# Nanobody variants against a DUF5615 domain-containing protein

The target is a DUF5615 domain-containing protein from Actinomycetota.

Target sequence: MKLLLDENLSPTLSRFLIEDGHDVVHVRDRGLASATDDVVLALAAAEGRVLISADTDFGTLLARSGASEPSVVLIRRAGGRRASLQARLLIANLPVVQDELAEGAVVVLGEKTIRIRQLPI

Starting nanobody, numbered sequentially rather than by an antibody scheme: EVQLLESGGGEVQPGGSLRLSCAASGFILSDDTMSWYRQAPGKQREWVSHINRKGETGYAESVKGRFTISRDNAKNTLYLQMSSLRAEDTAVYYCARLDKTTRDGVMVWGQGTLVTVKP

Every structure and change in binding described here is a computed prediction, not a measurement.

## 1. M107V

What happens when M107, in the binder's CDR3 loop, becomes valine?

Prediction: M107V brings a large predicted loss in binding. M107 rests against target I114 and shares a backbone hydrogen bond with it, while the variant has no reliable bound pose. Valine may be too short to fill the same space.

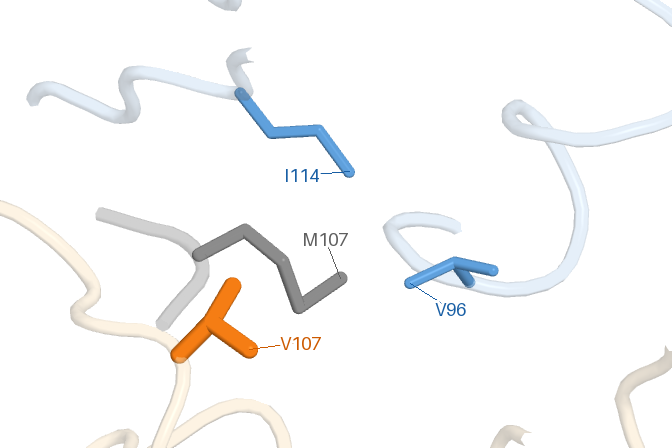
M107V near target V96 and I114, with the old side chain in gray, the new one in orange and target residues in blue. Here and below, any dashes link polar atoms that lie close in one sampled model; the text goes by what most predictions agree on, which may be fewer bonds.

## 2. D104Y

How does tyrosine compare with aspartate at CDR3 position 104?

Prediction: With D104Y, predicted affinity is much lower. D104 lies against target R117, but the variant cannot be placed with confidence. A bulky, neutral ring may suit this positive neighbor less than an acid does.

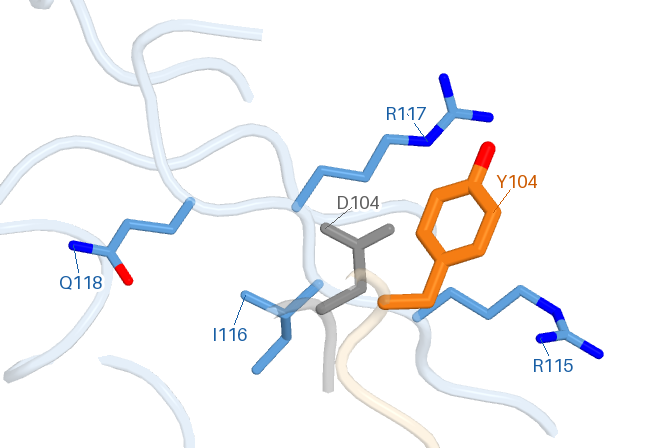
D104Y overlaid on the parent's pose, beside target R115 to Q118.

## 3. R103Y and G105A

What follows from pairing R103Y with G105A in CDR3?

Prediction: The pair is predicted to weaken binding greatly. Binder R103 hydrogen-bonds to the backbone of target Q118 and P120, and binder G105 pairs backbone to backbone with target I116. The variant's position is uncertain, and the two effects cannot be separated.

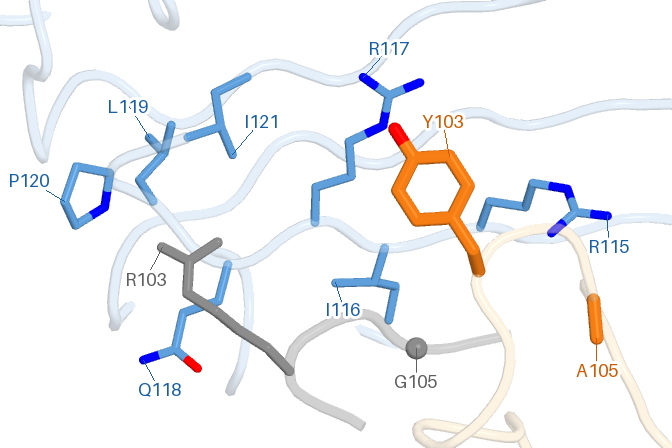
R103Y and G105A overlaid on the parent's pose, along target R115 to I121.

## 4. D104E and M107L

What do two conservative CDR3 edits, D104E and M107L, do together?

Prediction: Predicted affinity decreases sharply. The original side chains touch target R117 and I114, respectively. Although charge and hydrophobic character are preserved, no convincing complex emerges, and this variant alone cannot show which edit is responsible.

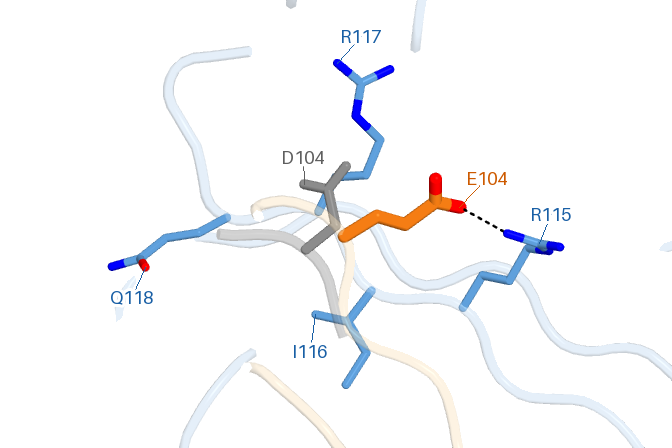
D104E beside target R115 to Q118.

## 5. K54R

Does it matter whether CDR2 position 54 holds lysine or arginine?

Prediction: K54R improves predicted binding. K54 has no lasting contact with the target, whereas R54 forms a salt bridge with D99 on a target helix. Arginine's longer reach and broader charged group probably make this possible. K54R joins the parent sequence.

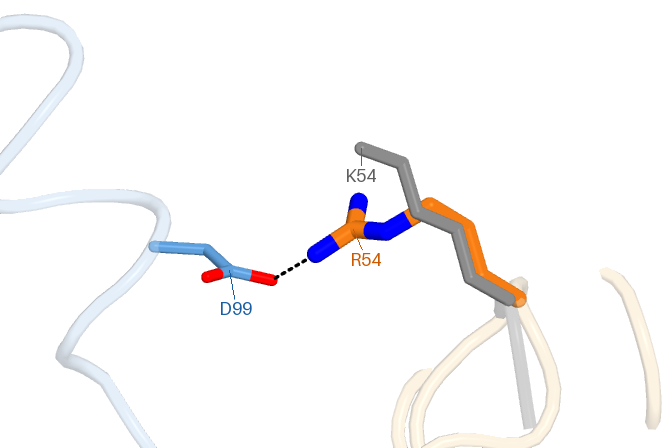
K54R beside target D99.

## 6. D104E and V106E

What if the binder takes two glutamates in CDR3, through D104E and V106E?

Prediction: Predicted binding is essentially unchanged. E104 keeps the packing and salt bridge that D104 now makes with target R117, and either residue at binder position 106 only grazes target I114 and R115. Binder R103 gains a backbone hydrogen bond with target Q118, without evident benefit. Neither edit is kept.

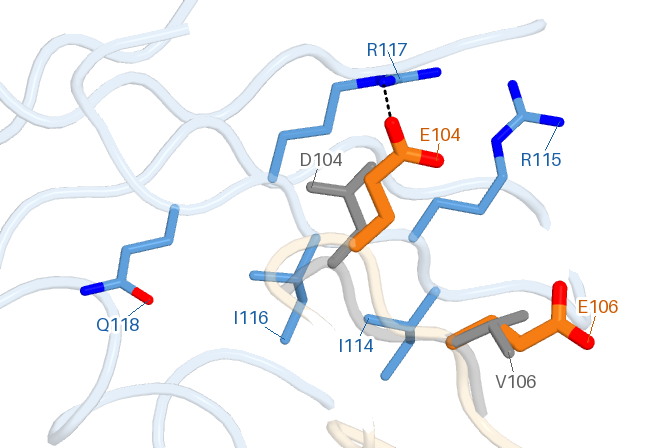
D104E and V106E along target I114 to Q118.

## 7. L29I

How does the binder respond to L29I in CDR1?

Prediction: Predicted affinity stays about level. Neither side chain touches the target consistently, which probably explains why moving a branch matters so little. The parent sequence keeps L29.

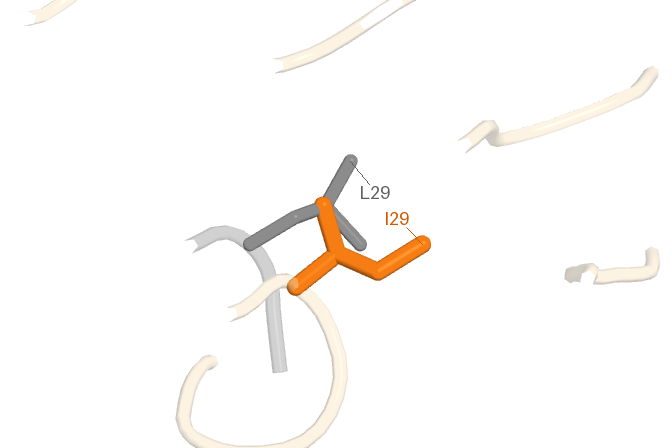
L29I, with no target residue near enough to show.

## 8. M107L

What does M107L do to the binder on its own?

Prediction: Predicted binding is greatly reduced. M107 fits against target V96 and I114, while the leucine variant finds no dependable pose. Methionine's flexible, unbranched chain may fit where a branched one cannot. This edit could therefore account for the loss in variant 4.

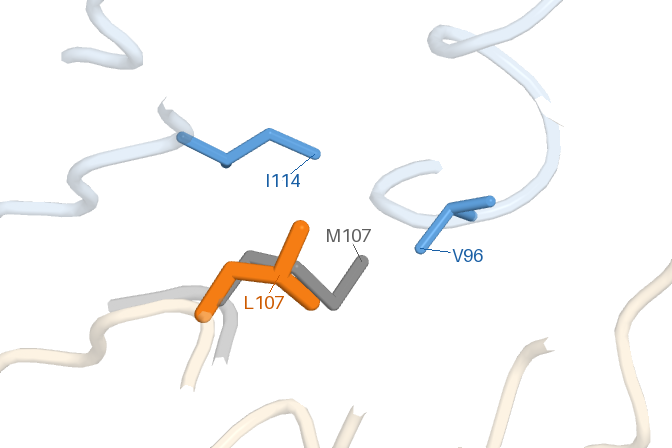
M107L near target V96 and I114.

## 9. G105T

What comes of giving CDR3 position 105 a side chain, with G105T?

Prediction: The result is a large predicted loss in binding. T105 keeps the backbone hydrogen bond with target I116 and adds packing there, and binder D104 gains a salt bridge with target R115. However, binder R103 loses its packing on target Q118 and its bond to the L119 backbone, and sits near the like charge of target R117. Disturbing R103 may cost more than the new contacts return.

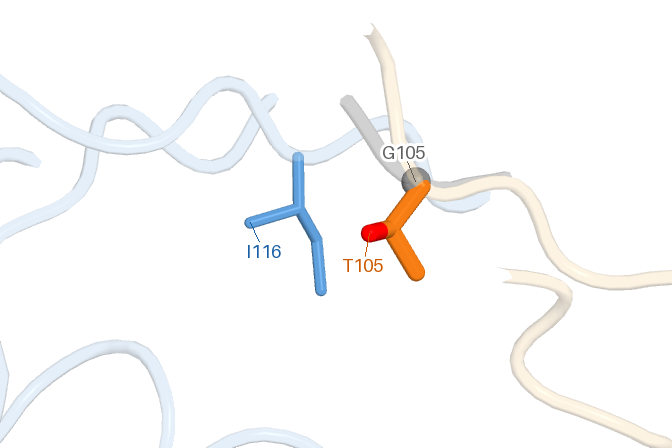
G105T beside target I116.

## 10. R103S

How does a small, polar serine fare in place of binder R103?

Prediction: R103S is predicted to weaken binding severely. In the parent sequence, R103 lies against target Q118 and hydrogen-bonds to the backbone of Q118, L119 and P120. Serine is probably too short to span these sites, and the variant has no well-defined placement.

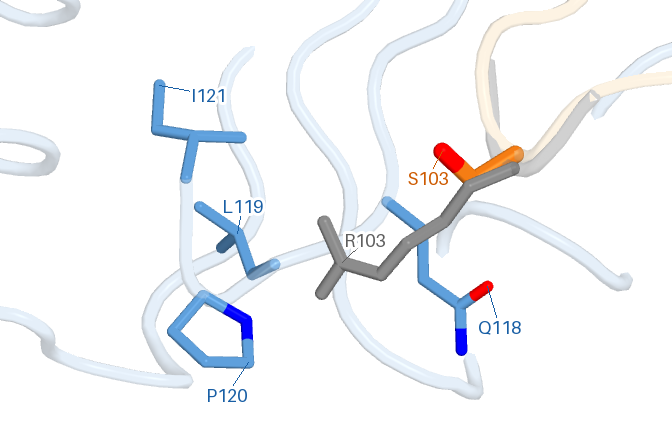
R103S near target Q118 to I121.

## 11. N52R and K100V

What is the effect of N52R in CDR2 combined with K100V in CDR3?

Prediction: Predicted affinity is far lower. N52 only skims target D99, and R52 makes similarly faint contact with target P95, Q98 and D99. V100 still touches target E100 but cannot form lysine's salt bridge. Nearby contacts also shift, with binder L98 gaining packing on target V96 and V97 and binder R103 losing its bond to target L119. Neither edit can be blamed individually.

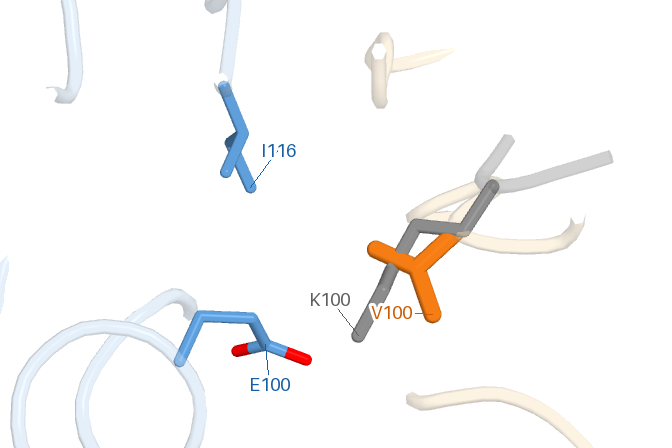
K100V near target E100 and I116.

## 12. R103D

What if R103D reverses the charge at this CDR3 position?

Prediction: Predicted affinity decreases steeply. Aspartate's side chain cannot donate the hydrogen bonds that arginine offers the target backbone from Q118 to P120, which may be why the modelled complex is unreliable.

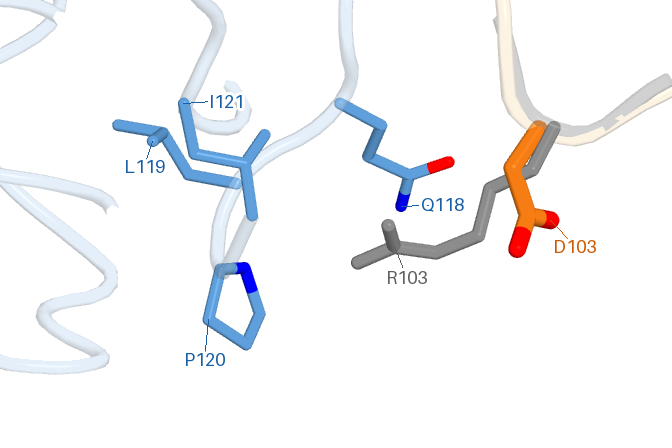
R103D near target Q118 to I121.

## 13. R103F

How does a large aromatic side chain perform there, with R103F?

Prediction: There is a large predicted loss in binding. Phenylalanine has bulk but no side-chain donors for the backbone of target Q118 to P120, and its pose is unresolved. Taken with serine and aspartate, this suggests that the site favors both reach and hydrogen bonding.

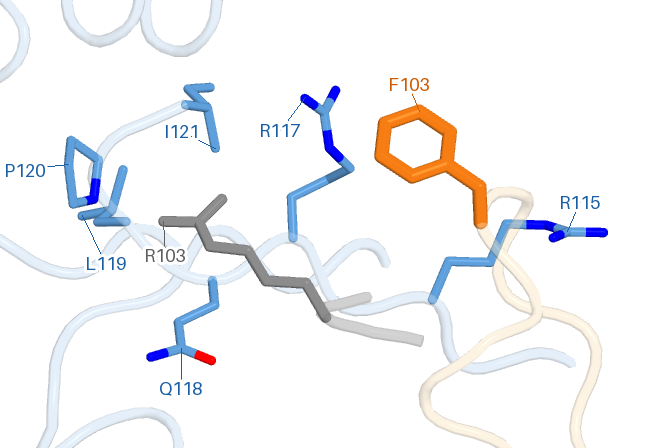
R103F overlaid on the parent's pose, near target R115 and R117 to I121.

## 14. M107I

What happens with isoleucine in place of binder M107?

Prediction: M107I leaves predicted binding much reduced. Methionine's fit against target V96 and I114 gives way to an uncertain pose. Valine, leucine and isoleucine are all hydrophobic and all branched, so shape seems to matter beyond hydrophobicity.

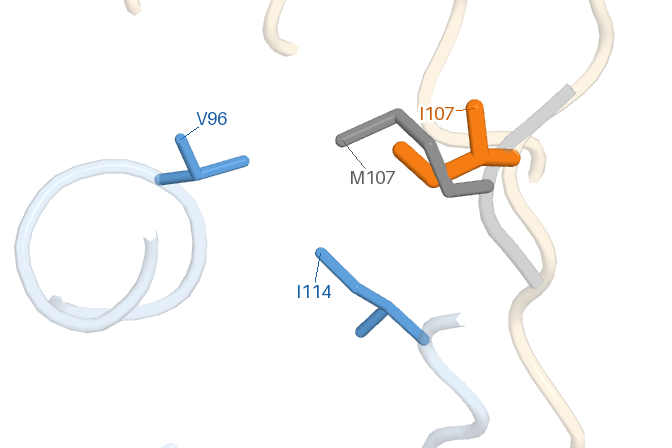
M107I near target V96 and I114.

## 15. D99E and D104E

What results from lengthening two of the binder's CDR3 acids, through D99E and D104E?

Prediction: Predicted affinity increases. Binder position 99 has no stable target contact before or after. E104 retains the salt bridge with target R117 but not the packing, and binder R103 adds a backbone hydrogen bond with target Q118. That bond also appears in variant 6 without a gain, so the contacts do not fully explain the result. Both edits enter the parent sequence.

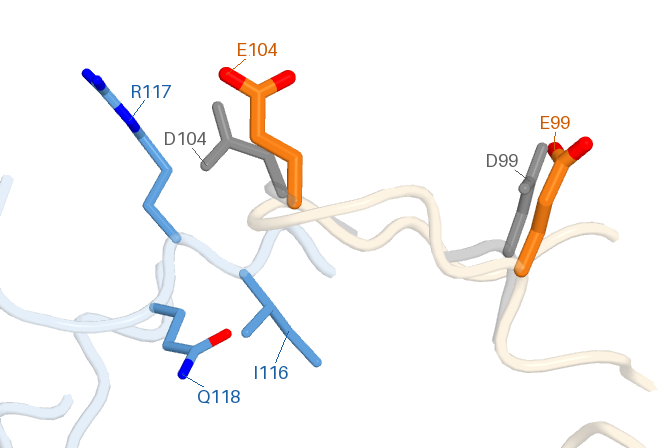
D99E and D104E, shown with target I116, R117 and Q118.

## 16. T102G

What does removing a CDR3 side chain with T102G do?

Prediction: The edit is predicted to strengthen binding. T102 only brushes target Q118, G102 makes no persistent contact, and binder E104 loses its salt bridge with target R117. The contacts do not account for the gain, though glycine may let the loop turn with less strain. T102G is carried forward.

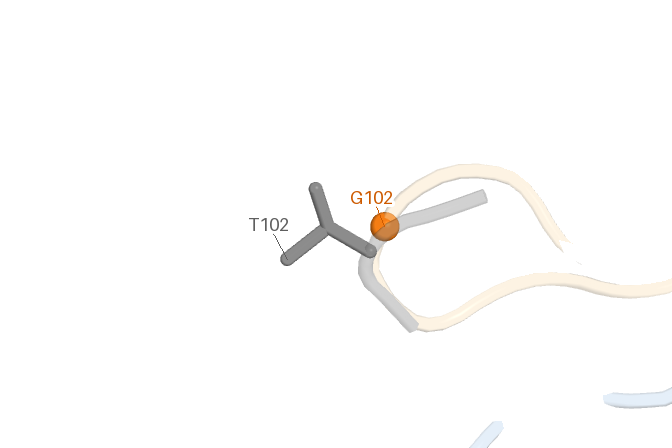
T102G, with no target residue near enough to show.

## 17. H50I and N52V

How does a more hydrophobic CDR2, with H50I and N52V, compare?

Prediction: Predicted affinity is much lower. H50 sits against target P95 and N52 lightly touches target D99, whereas the variant cannot be positioned reliably. Branched, nonpolar side chains may suit this helix surface poorly, but neither edit is tested alone.

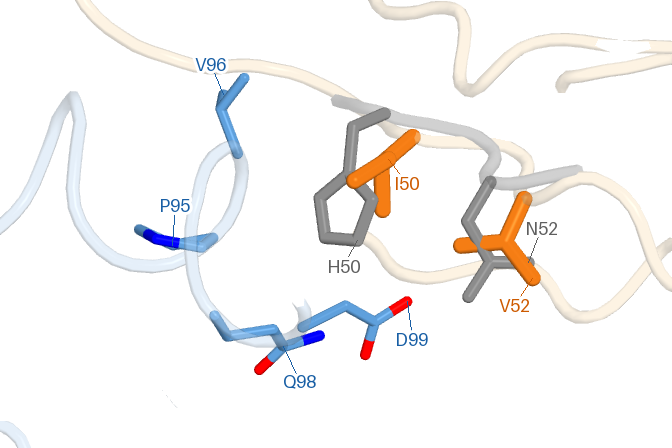
H50I and N52V near target P95, V96, Q98 and D99.

## 18. G105W

What happens when binder G105 becomes tryptophan, the largest residue?

Prediction: With G105W, predicted binding is about the same. W105 preserves the backbone hydrogen bond with target I116 and lies against target E100, I116 and Q118. Binder E104 regains its salt bridge with target R117, while binder K100 loses its bridge with target E100. These changes may cancel, and size alone evidently does not explain the loss with threonine. The parent sequence keeps G105.

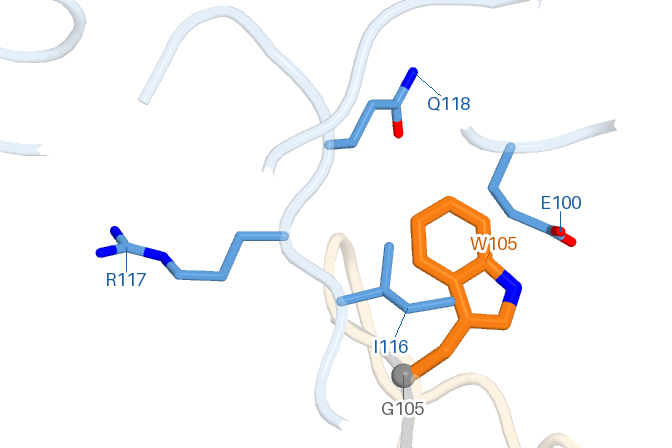
G105W near target E100, I116, R117 and Q118.

## The resulting design

The best design is variant 16, which carries K54R, D99E, T102G and D104E. Its predicted affinity is much higher than that of the starting nanobody, and its interface is modelled with moderate confidence.

Final sequence: EVQLLESGGGEVQPGGSLRLSCAASGFILSDDTMSWYRQAPGKQREWVSHINRRGETGYAESVKGRFTISRDNAKNTLYLQMSSLRAEDTAVYYCARLEKTGREGVMVWGQGTLVTVKP

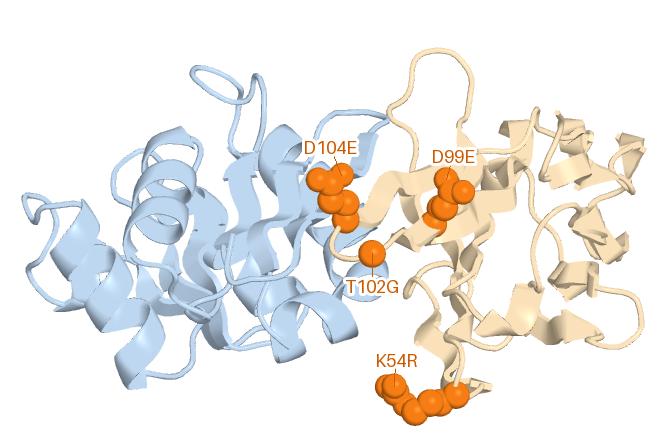
The final complex, with the target in pale blue, the binder in pale orange and side chains that differ from the start as orange spheres.

## What this target wants from a binder

The predictions favor a CDR3 that runs along the target's strand, with the backbones of binder M107, G105 and R103 bonded to target I114, I116 and Q118, respectively. Position 103 favors arginine, which reaches the target backbone from Q118 to P120. Position 107 favors unbranched methionine against target V96 and I114. Glycine suffices at 105, and tryptophan is tolerated.

On the target's helical surface, the favored design sets binder Y37, W47 and H50 against the patch formed by A92, P95 and V96. Positive side chains at binder R54 and K100 meet target D99 and E100. Binder L98 also touches target I116, and binder W109 bonds to the backbone of target K112. No edit tests Y37, W47, L98 or W109.

Within CDR3, the predictions also favor glycine at 102 and glutamates at 99 and 104 as a pair. None holds a steady target contact in the final complex, so their benefit may come through loop shape.

The predictions argue against replacing binder R103, or placing a branched residue at 107, threonine at 105 or tyrosine at 104. They also disfavor N52R with K100V, and H50I with N52V. An added contact improves predicted binding only in some cases, so each edit is best judged along with its effect on the neighboring residues.